# Designing a nanobody against a microvirus nonstructural protein

The starting design is a 122-residue nanobody that lies across the strands of its target, a nonstructural protein from an unclassified Microvirus (possibly just one domain of it). All structures here are modeled, so every effect on binding is a prediction rather than a measurement.

Target: MTKYLYAIHDKLAGIYSAPFALNPKTAQRTFDFMAKERNEQDCKDQRIVYLGMYDDETGTIVMTDTITEVYDLEKEWGRKHEN

Starting nanobody: QVQLVESGGGLVQAGGSLRLSCAASGSDSKIKLMGWYRQAPGKQRELVAVIDSDDFSLYADSVEGRSTISSDNAKNTVYLQLSSLKPEDTAVYYCNAIVPDRTDKRKKDKYWGQGTQVTVSS

Backbone model:
Amino acid sequence: MTKYLYAIHDKLAGIYSAPFALNPKTAQRTFDFMAKERNEQDCKDQRIVYLGMYDDETGTIVMTDTITEVYDLEKEWGRKHEN
Amino acid sequence: QVQLVESGGGLVQAGGSLRLSCAASGSDSKIKLMGWYRQAPGKQRELVAVIDSDDFSLYADSVEGRSTISSDNAKNTVYLQLSSLKPEDTAVYYCNAIVPDRTDKRKKDKYWGQGTQVTVSS
């Protein structure tokens, strides 16, 4: 019903991916998968940001007032590859 | 016209906790999303957390593990529990709500409260 919009922000390139909508209940699982599938350099440059809400019944998007980091791929790559 | 009233702010020592409340009134439609933002002096307003009408929530990475957003739908009230507070959490905390427009259901209206001050001393 209400989905949350996200993007990948590449901090080196200064660009944002196309937005994607996720069910908030399962979003963490999707983020963890993204961290697992990315190489070290991409994780160092990239973060997942929250853009706003998406109402999938009306096609309505409401942007957040501040694009906000919600998953740091560099930090999670380090955690998953600790000795 | 939706009105949002924040409360629960104040002065607290580092390591302490506070519970902020935001009561919504005057909504003809079900509120879709409520959230907390904060603004420290000289800084941009930033998101803290949001919660939707199905009680799913999202947190900014900067407060993950130190905050909990919850709702009491019977009272149209949202709470933000802050714990392990640090001086850098000092800010005015604002409640916000997104409500379907009364006449155009493809439009959403955004409302803000007046804010409540949180000050964390070292």
């Amino acid at each position: 019903m209400t989905k949350y919009l996200y993007a990948i922000h590449d901090k080196l390139a200064g660009i944002y991916s196309a937005p994607f909508a996720l069910n908030p209940k399962t979003a963490q699982r999707t983020f963890d998968f993204m961290a697992k599938e990315r190489n070290e350099q991409d994780c160092k440059d990239q973060r997942i940001v929250y853009l706003g809400m998406y109402d999938d019944e009306t096609g309505t998007i409401v942007m957040t007032d501040t694009i906000t980091e919600v998953y740091d791929l560099e930090k999670e790559w380090g955690r998953k590859h600790e000795n | 016209q939706v009105q949002l009233v924040e409360s629960g702010g104040g002065l607290v020592q580092a390591g302490g906790s506070l519970r902020l409340s935001c009561a919504a009134s005057g909504s003809d439609s079900k509120i879709k999303l409520m959230g907390w933002y904060r603004q420290a002096p000289g800084k941009q307003r930033e998101l803290v957390a949001v919660i939707d009408s199905d009680d799913f929530s999202l947190y900014a990475d900067s407060v993950e593990g130190r905050s909990t957003i919850s709702s009491d739908n019977a009272k149209n009230t949202v709470y933000l529990q802050l714990s392990s507070l640090k001086p850098e959490d000092t800010a005015v905390y604002y409640c916000n709500a997104i409500v379907p427009d009364r006449t155009d259901k493809r439009k959403k209206d955004k409302y803000w409260g007046q804010g409540t001050q949180v000050t964390v001393s070292s």

Residues are numbered sequentially along each chain, without an antibody numbering scheme. The binder's CDR2 loop covers target Y4 and reaches the loop bearing P24 and K25. CDR1 rests on target M53, CDR3 meets target D55, T60 and V62, and the framework runs alongside target T64 to V70. Each candidate adds mutations to the current lead, the best design so far, and is compared with it.

## The strand face around Y4 and M53

What happens with D52P in CDR2? Predicted binding is much weaker. The binder's aspartate touches target T2 and hydrogen-bonds to Y4, whereas the proline candidate has no reliable pose. Losing that bond or stiffening the loop may matter in this setting, but there are no new contacts to inspect.

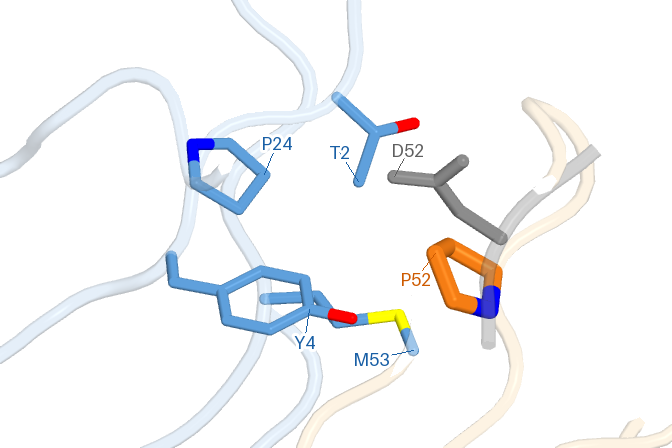
D52P near target T2, Y4, P24 and M53, with the old side chain in gray, the new one in orange and target residues in blue. Only one of the repeated predictions is pictured each time, with dashes for its possible hydrogen bonds; the text counts only contacts that most of the models share.

How does L33P+I98T, spanning CDR1 and CDR3, fare? The calculation disfavors it. Binder position 33 keeps target M53 but loses Y4, and position 98 keeps V62 but loses M53. Binder V50 and D52 pick up M53, while V50 leaves Y4 and K32 parts from target M53 and D55. Less hydrophobic cover may be the cost, though the two mutations cannot be separated.

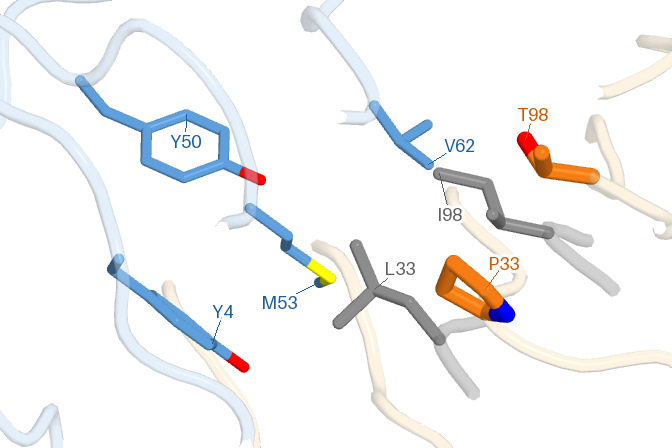
L33P+I98T with target Y4, Y50, M53 and V62.

What about L58F in CDR2? This candidate is far less likely to bind, by the model. Leucine nestles among target Y4, Y6, Y50 and V70, and phenylalanine misses Y6. Binder F56 also loses its backbone hydrogen bond to Y4, and K32 and Y37 lose packing. The rigid ring probably fits this hollow poorly and shifts its neighbors.

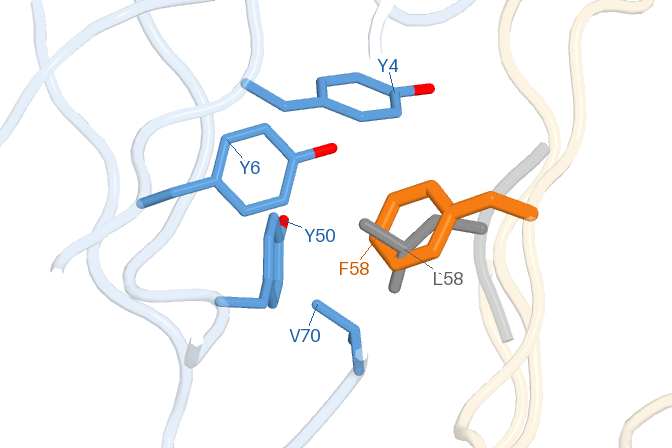
L58F among target Y4, Y6, Y50 and V70.

Does F56Y+L58F behave differently? It too is strongly disfavored by the calculation. The tyrosine stays on target P24 and K25 and hydrogen-bonds to K25, but the backbone bond to Y4 is gone and F58 again misses Y6. L58F alone does similar damage, so this says little about the tyrosine.

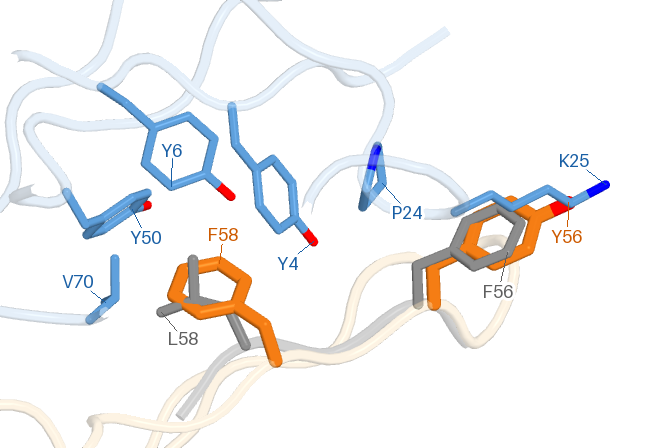
F56Y+L58F with target Y4, Y6, P24, K25, Y50 and V70.

## CDR2 and its neighbors in CDR1

What does F56N do by itself? Predicted binding is stronger, and this candidate becomes the current lead. Like phenylalanine, asparagine lies against target P24 and K25 and bonds to Y4 through its backbone. The unchanged contacts leave the gain unexplained, though a compact, neutral, polar side chain may suit this loop edge.

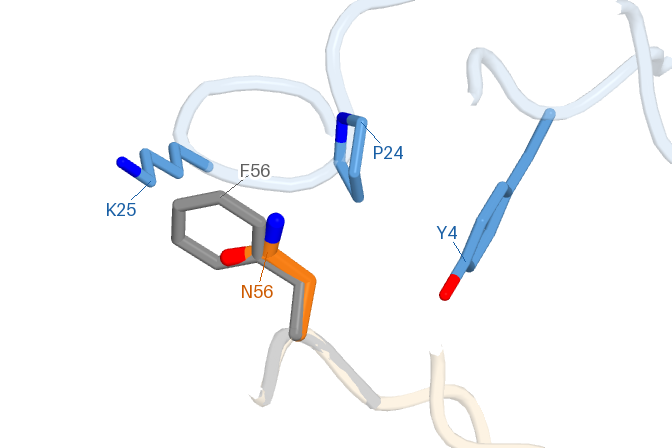
F56N beside target Y4, P24 and K25.

With N56 in place, how does D52P+S57P perform? The calculation favors it, so both prolines join the current lead. P52 gives up the aspartate's hydrogen bond to target Y4 but still packs against T2 and Y4, while position 57 only grazes Y4 before and after. Binder K32 and D54 gain backbone hydrogen bonds to target T2 and K25 respectively, and binder D55 settles against P24, although L33 leaves Y4.

The prolines may hold CDR2 in a shape that suits the target. Since D52P fares badly in the starting design, its effect seems to depend on N56, P57 or both.

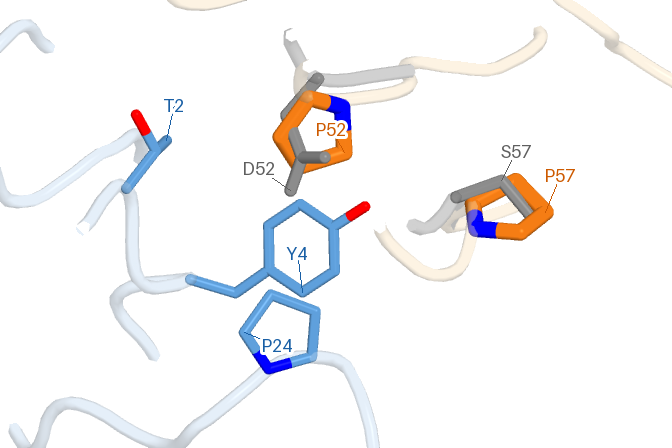
D52P+S57P with target T2, Y4 and P24.

Where does D54M take this design? It becomes much less likely to bind, by the model. The aspartate's backbone bonds to target K25, but with methionine no dependable pose emerges. Methionine has the same backbone atoms, so the aspartate may contribute through loop shape or charge.

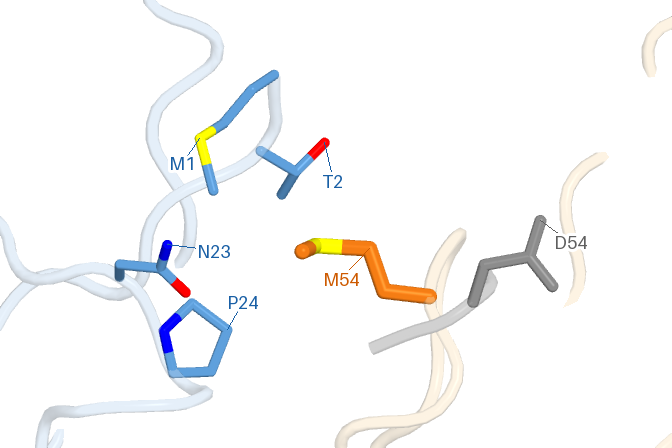
D54M near target M1, T2, N23 and P24.

And L33S, in CDR1? Predicted binding is far weaker. Leucine presses on target M53, which the small, polar serine hardly reaches. The binder also loses the K32 bond to target T2 and the links from D54 and D55 to target K25. This hydrophobic contact plausibly steadies both loops.

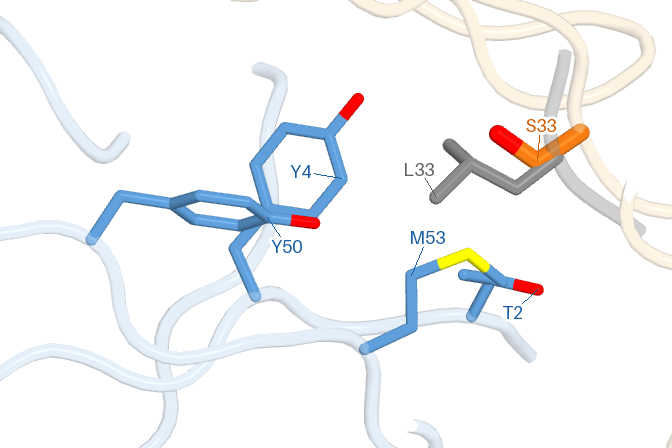
L33S with target T2, Y4, Y50 and M53.

What follows from L58V+Y59F? The calculation strongly disfavors the pair. Valine keeps only its packing on target Y4, losing Y6, Y50, V70 and the backbone bond that L58 makes to Y4 in the current lead. Position 59 skims target V70 either way, and the backbone bonds from binder K32 and D54 disappear. Valine's shorter reach is the likelier cause, though it is not tested alone.

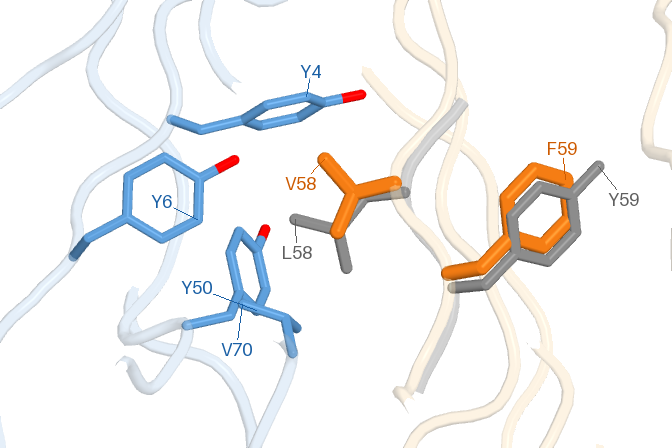
L58V+Y59F with target Y4, Y6, Y50 and V70.

## The target's P24–K25 loop

How does N56Y compare with the current lead? It is less likely to bind, by the model. Tyrosine preserves the contacts with target Y4, P24 and K25, but K25 loses its hydrogen bond to binder D54 and its salt bridge to binder D55. A bulky ring may disturb this cluster, consistent with the earlier preference for asparagine over phenylalanine.

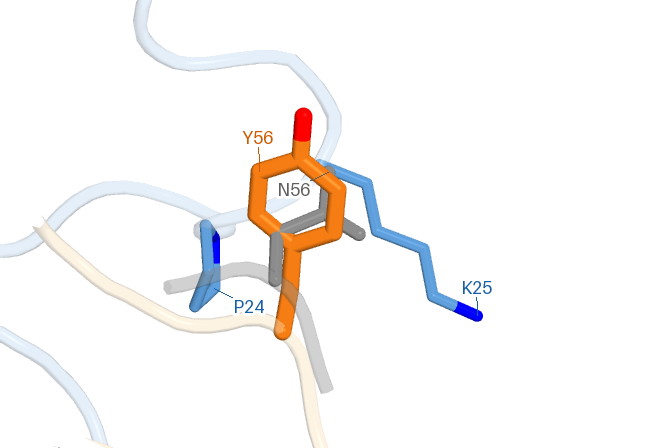
N56Y against target P24 and K25.

What comes of N56H+K108G? Predicted binding is weaker. Histidine keeps asparagine's contacts, yet binder D54 and D55 again lose their links to target K25. In CDR3, glycine forfeits the lysine's salt bridge to target D55, its hydrogen bonds to T58 and T60, and its packing on V62. Either mutation could be responsible.

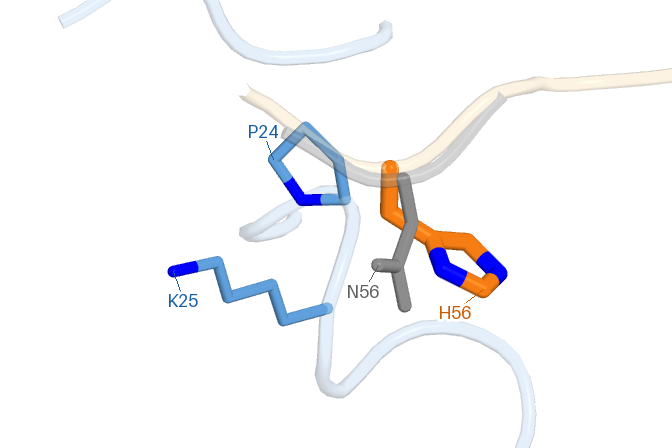
N56H beside target P24 and K25.

Does D55E in the binder make a difference? The calculation disfavors it. Aspartate rests on target P24 and K25 and forms a salt bridge with K25. Glutamate carries the same charge but finds no lasting contact, and the neighboring D54 loses its bond as well. Side-chain length appears to matter here.

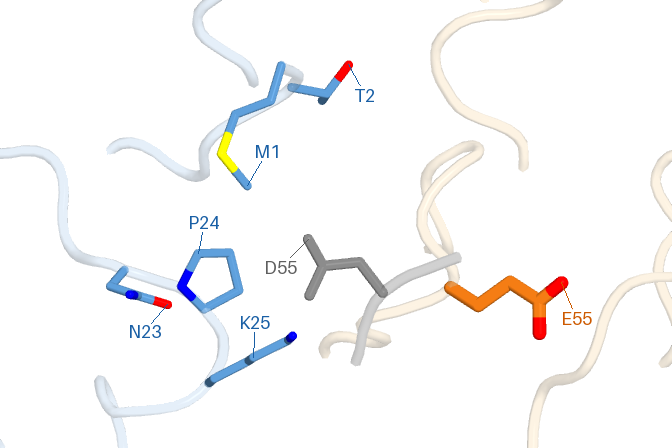
Binder D55E near target M1, T2, N23, P24 and K25.

What if N56D places another acid beside target K25? This candidate is less likely to bind, by the model. Aspartate keeps the backbone bond to Y4 and gains a salt bridge to K25, but slips off P24. Binder K32 loses target T2 and M53, and D54 loses K25. A third consecutive acid may strain the loop through repulsion, outweighing the new bridge.

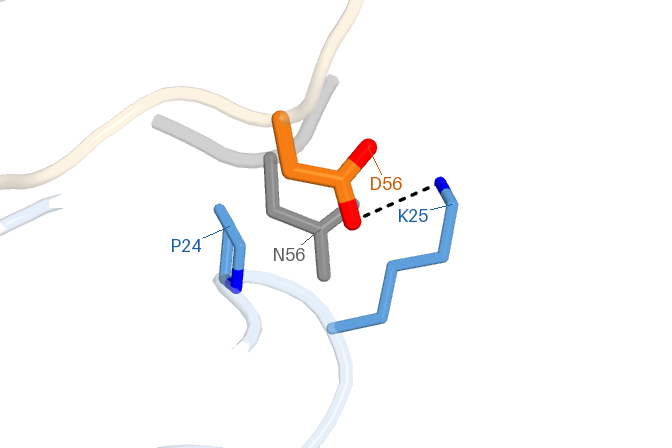
N56D with target P24 and K25.

## Along CDR2 and into CDR3

How does the binder respond to V50A? Predicted binding drops sharply. Valine packs against target Y4, alanine scarcely meets it, and binder D54 loses its bond to K25. The smaller side chain probably leaves a gap beside the tyrosine ring.

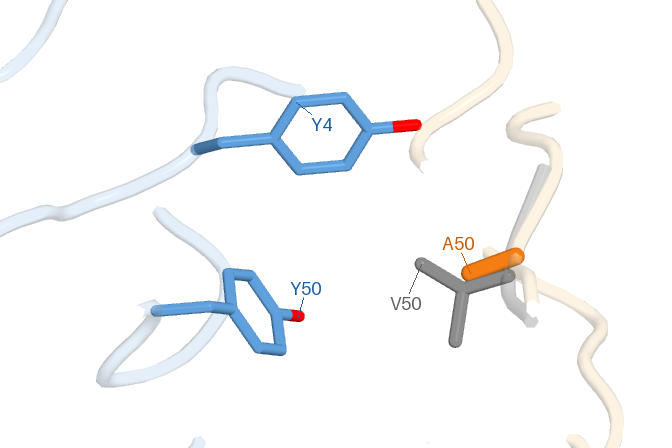
V50A near target Y4 and Y50.

What is the effect of D55G in the binder? It is disfavored by the calculation. Glycine only brushes target P24 and K25 and cannot make the salt bridge, and the backbone bonds from binder K32 and D54 also vanish. Together with D55E, this suggests that the site needs both the charge and the reach of aspartate.

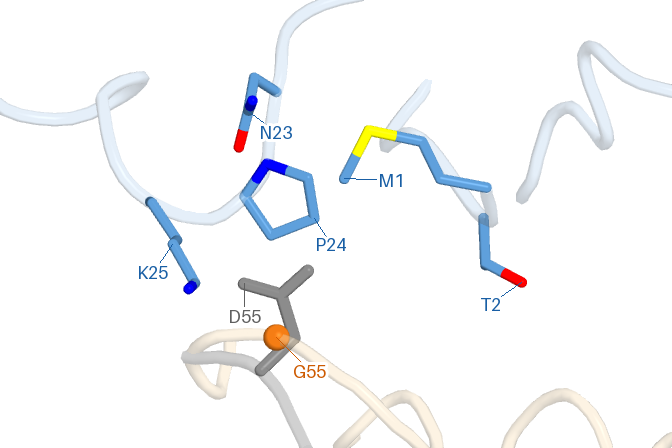
Binder D55G near target M1, T2, N23, P24 and K25.

How about D54I+R106L? The pair is far less likely to bind, by the model. In the current lead, D54 bonds to target K25 and R106 lies at the fringe of T58 and T60, whereas this candidate has no convincing pose. The D54M result makes position 54 the suspect, without clearing R106L.

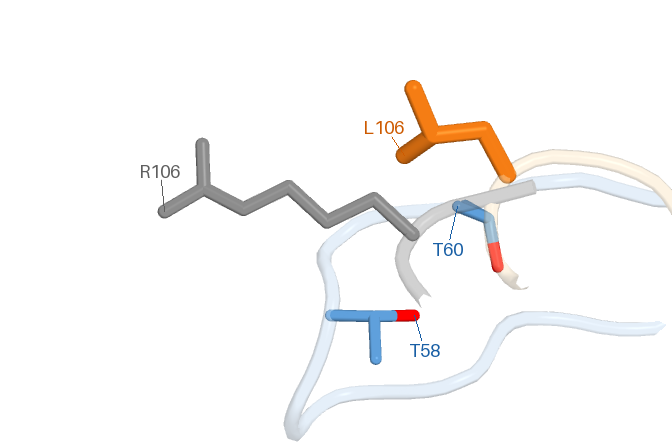
R106L near target T58 and T60.

What does I51P+N56S bring? Predicted binding is much weaker. I51 has only a glancing contact with target Y4, while N56 meets Y4, P24 and K25. The model cannot place the mutated binder with confidence. Proline might distort the strand entering CDR2, but its effect cannot be told apart from the serine's.

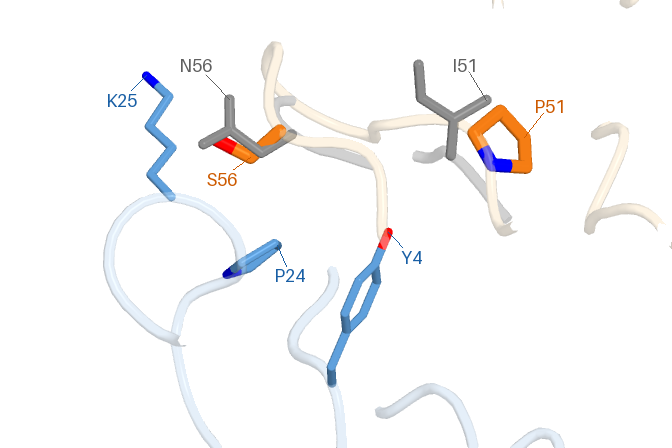
I51P+N56S with target Y4, P24 and K25.

## What this target wants

The best design overall carries D52P+F56N+S57P. Its modeled interface is confident, and its predicted binding is much stronger than that of the starting design.

Final nanobody: QVQLVESGGGLVQAGGSLRLSCAASGSDSKIKLMGWYRQAPGKQRELVAVIPSDDNPLYADSVEGRSTISSDNAKNTVYLQLSSLKPEDTAVYYCNAIVPDRTDKRKKDKYWGQGTQVTVSS

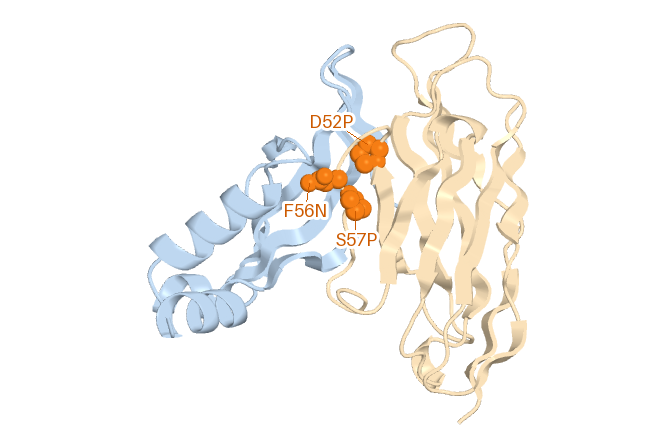
The whole final complex, with the target in pale blue, the binder in pale orange and side chains that differ from the start as orange spheres.

On the strand face, the predictions favor well-fitted aliphatic side chains: binder L33 on target M53, V50 on Y4, and L58 among Y4, Y6, Y50 and V70. At the target's P24–K25 loop, they favor aspartates at binder positions 54 and 55 followed by a neutral asparagine at 56, with P52 and P57 introduced together in that setting.

The rest of the modeled interface includes binder I98 on target M53 and V62, K108 paired with target D55, and R45 and K110 paired with target D65. None of these is mutated alone, so their individual importance is less certain.

The calculations argue against shrinking binder positions 33 or 50, putting a ring at 56 or 58, making 54 hydrophobic, lengthening or removing the acid at 55, and adding another acid at 56. A new hydrogen bond or salt bridge is best judged by what happens to the contacts around it.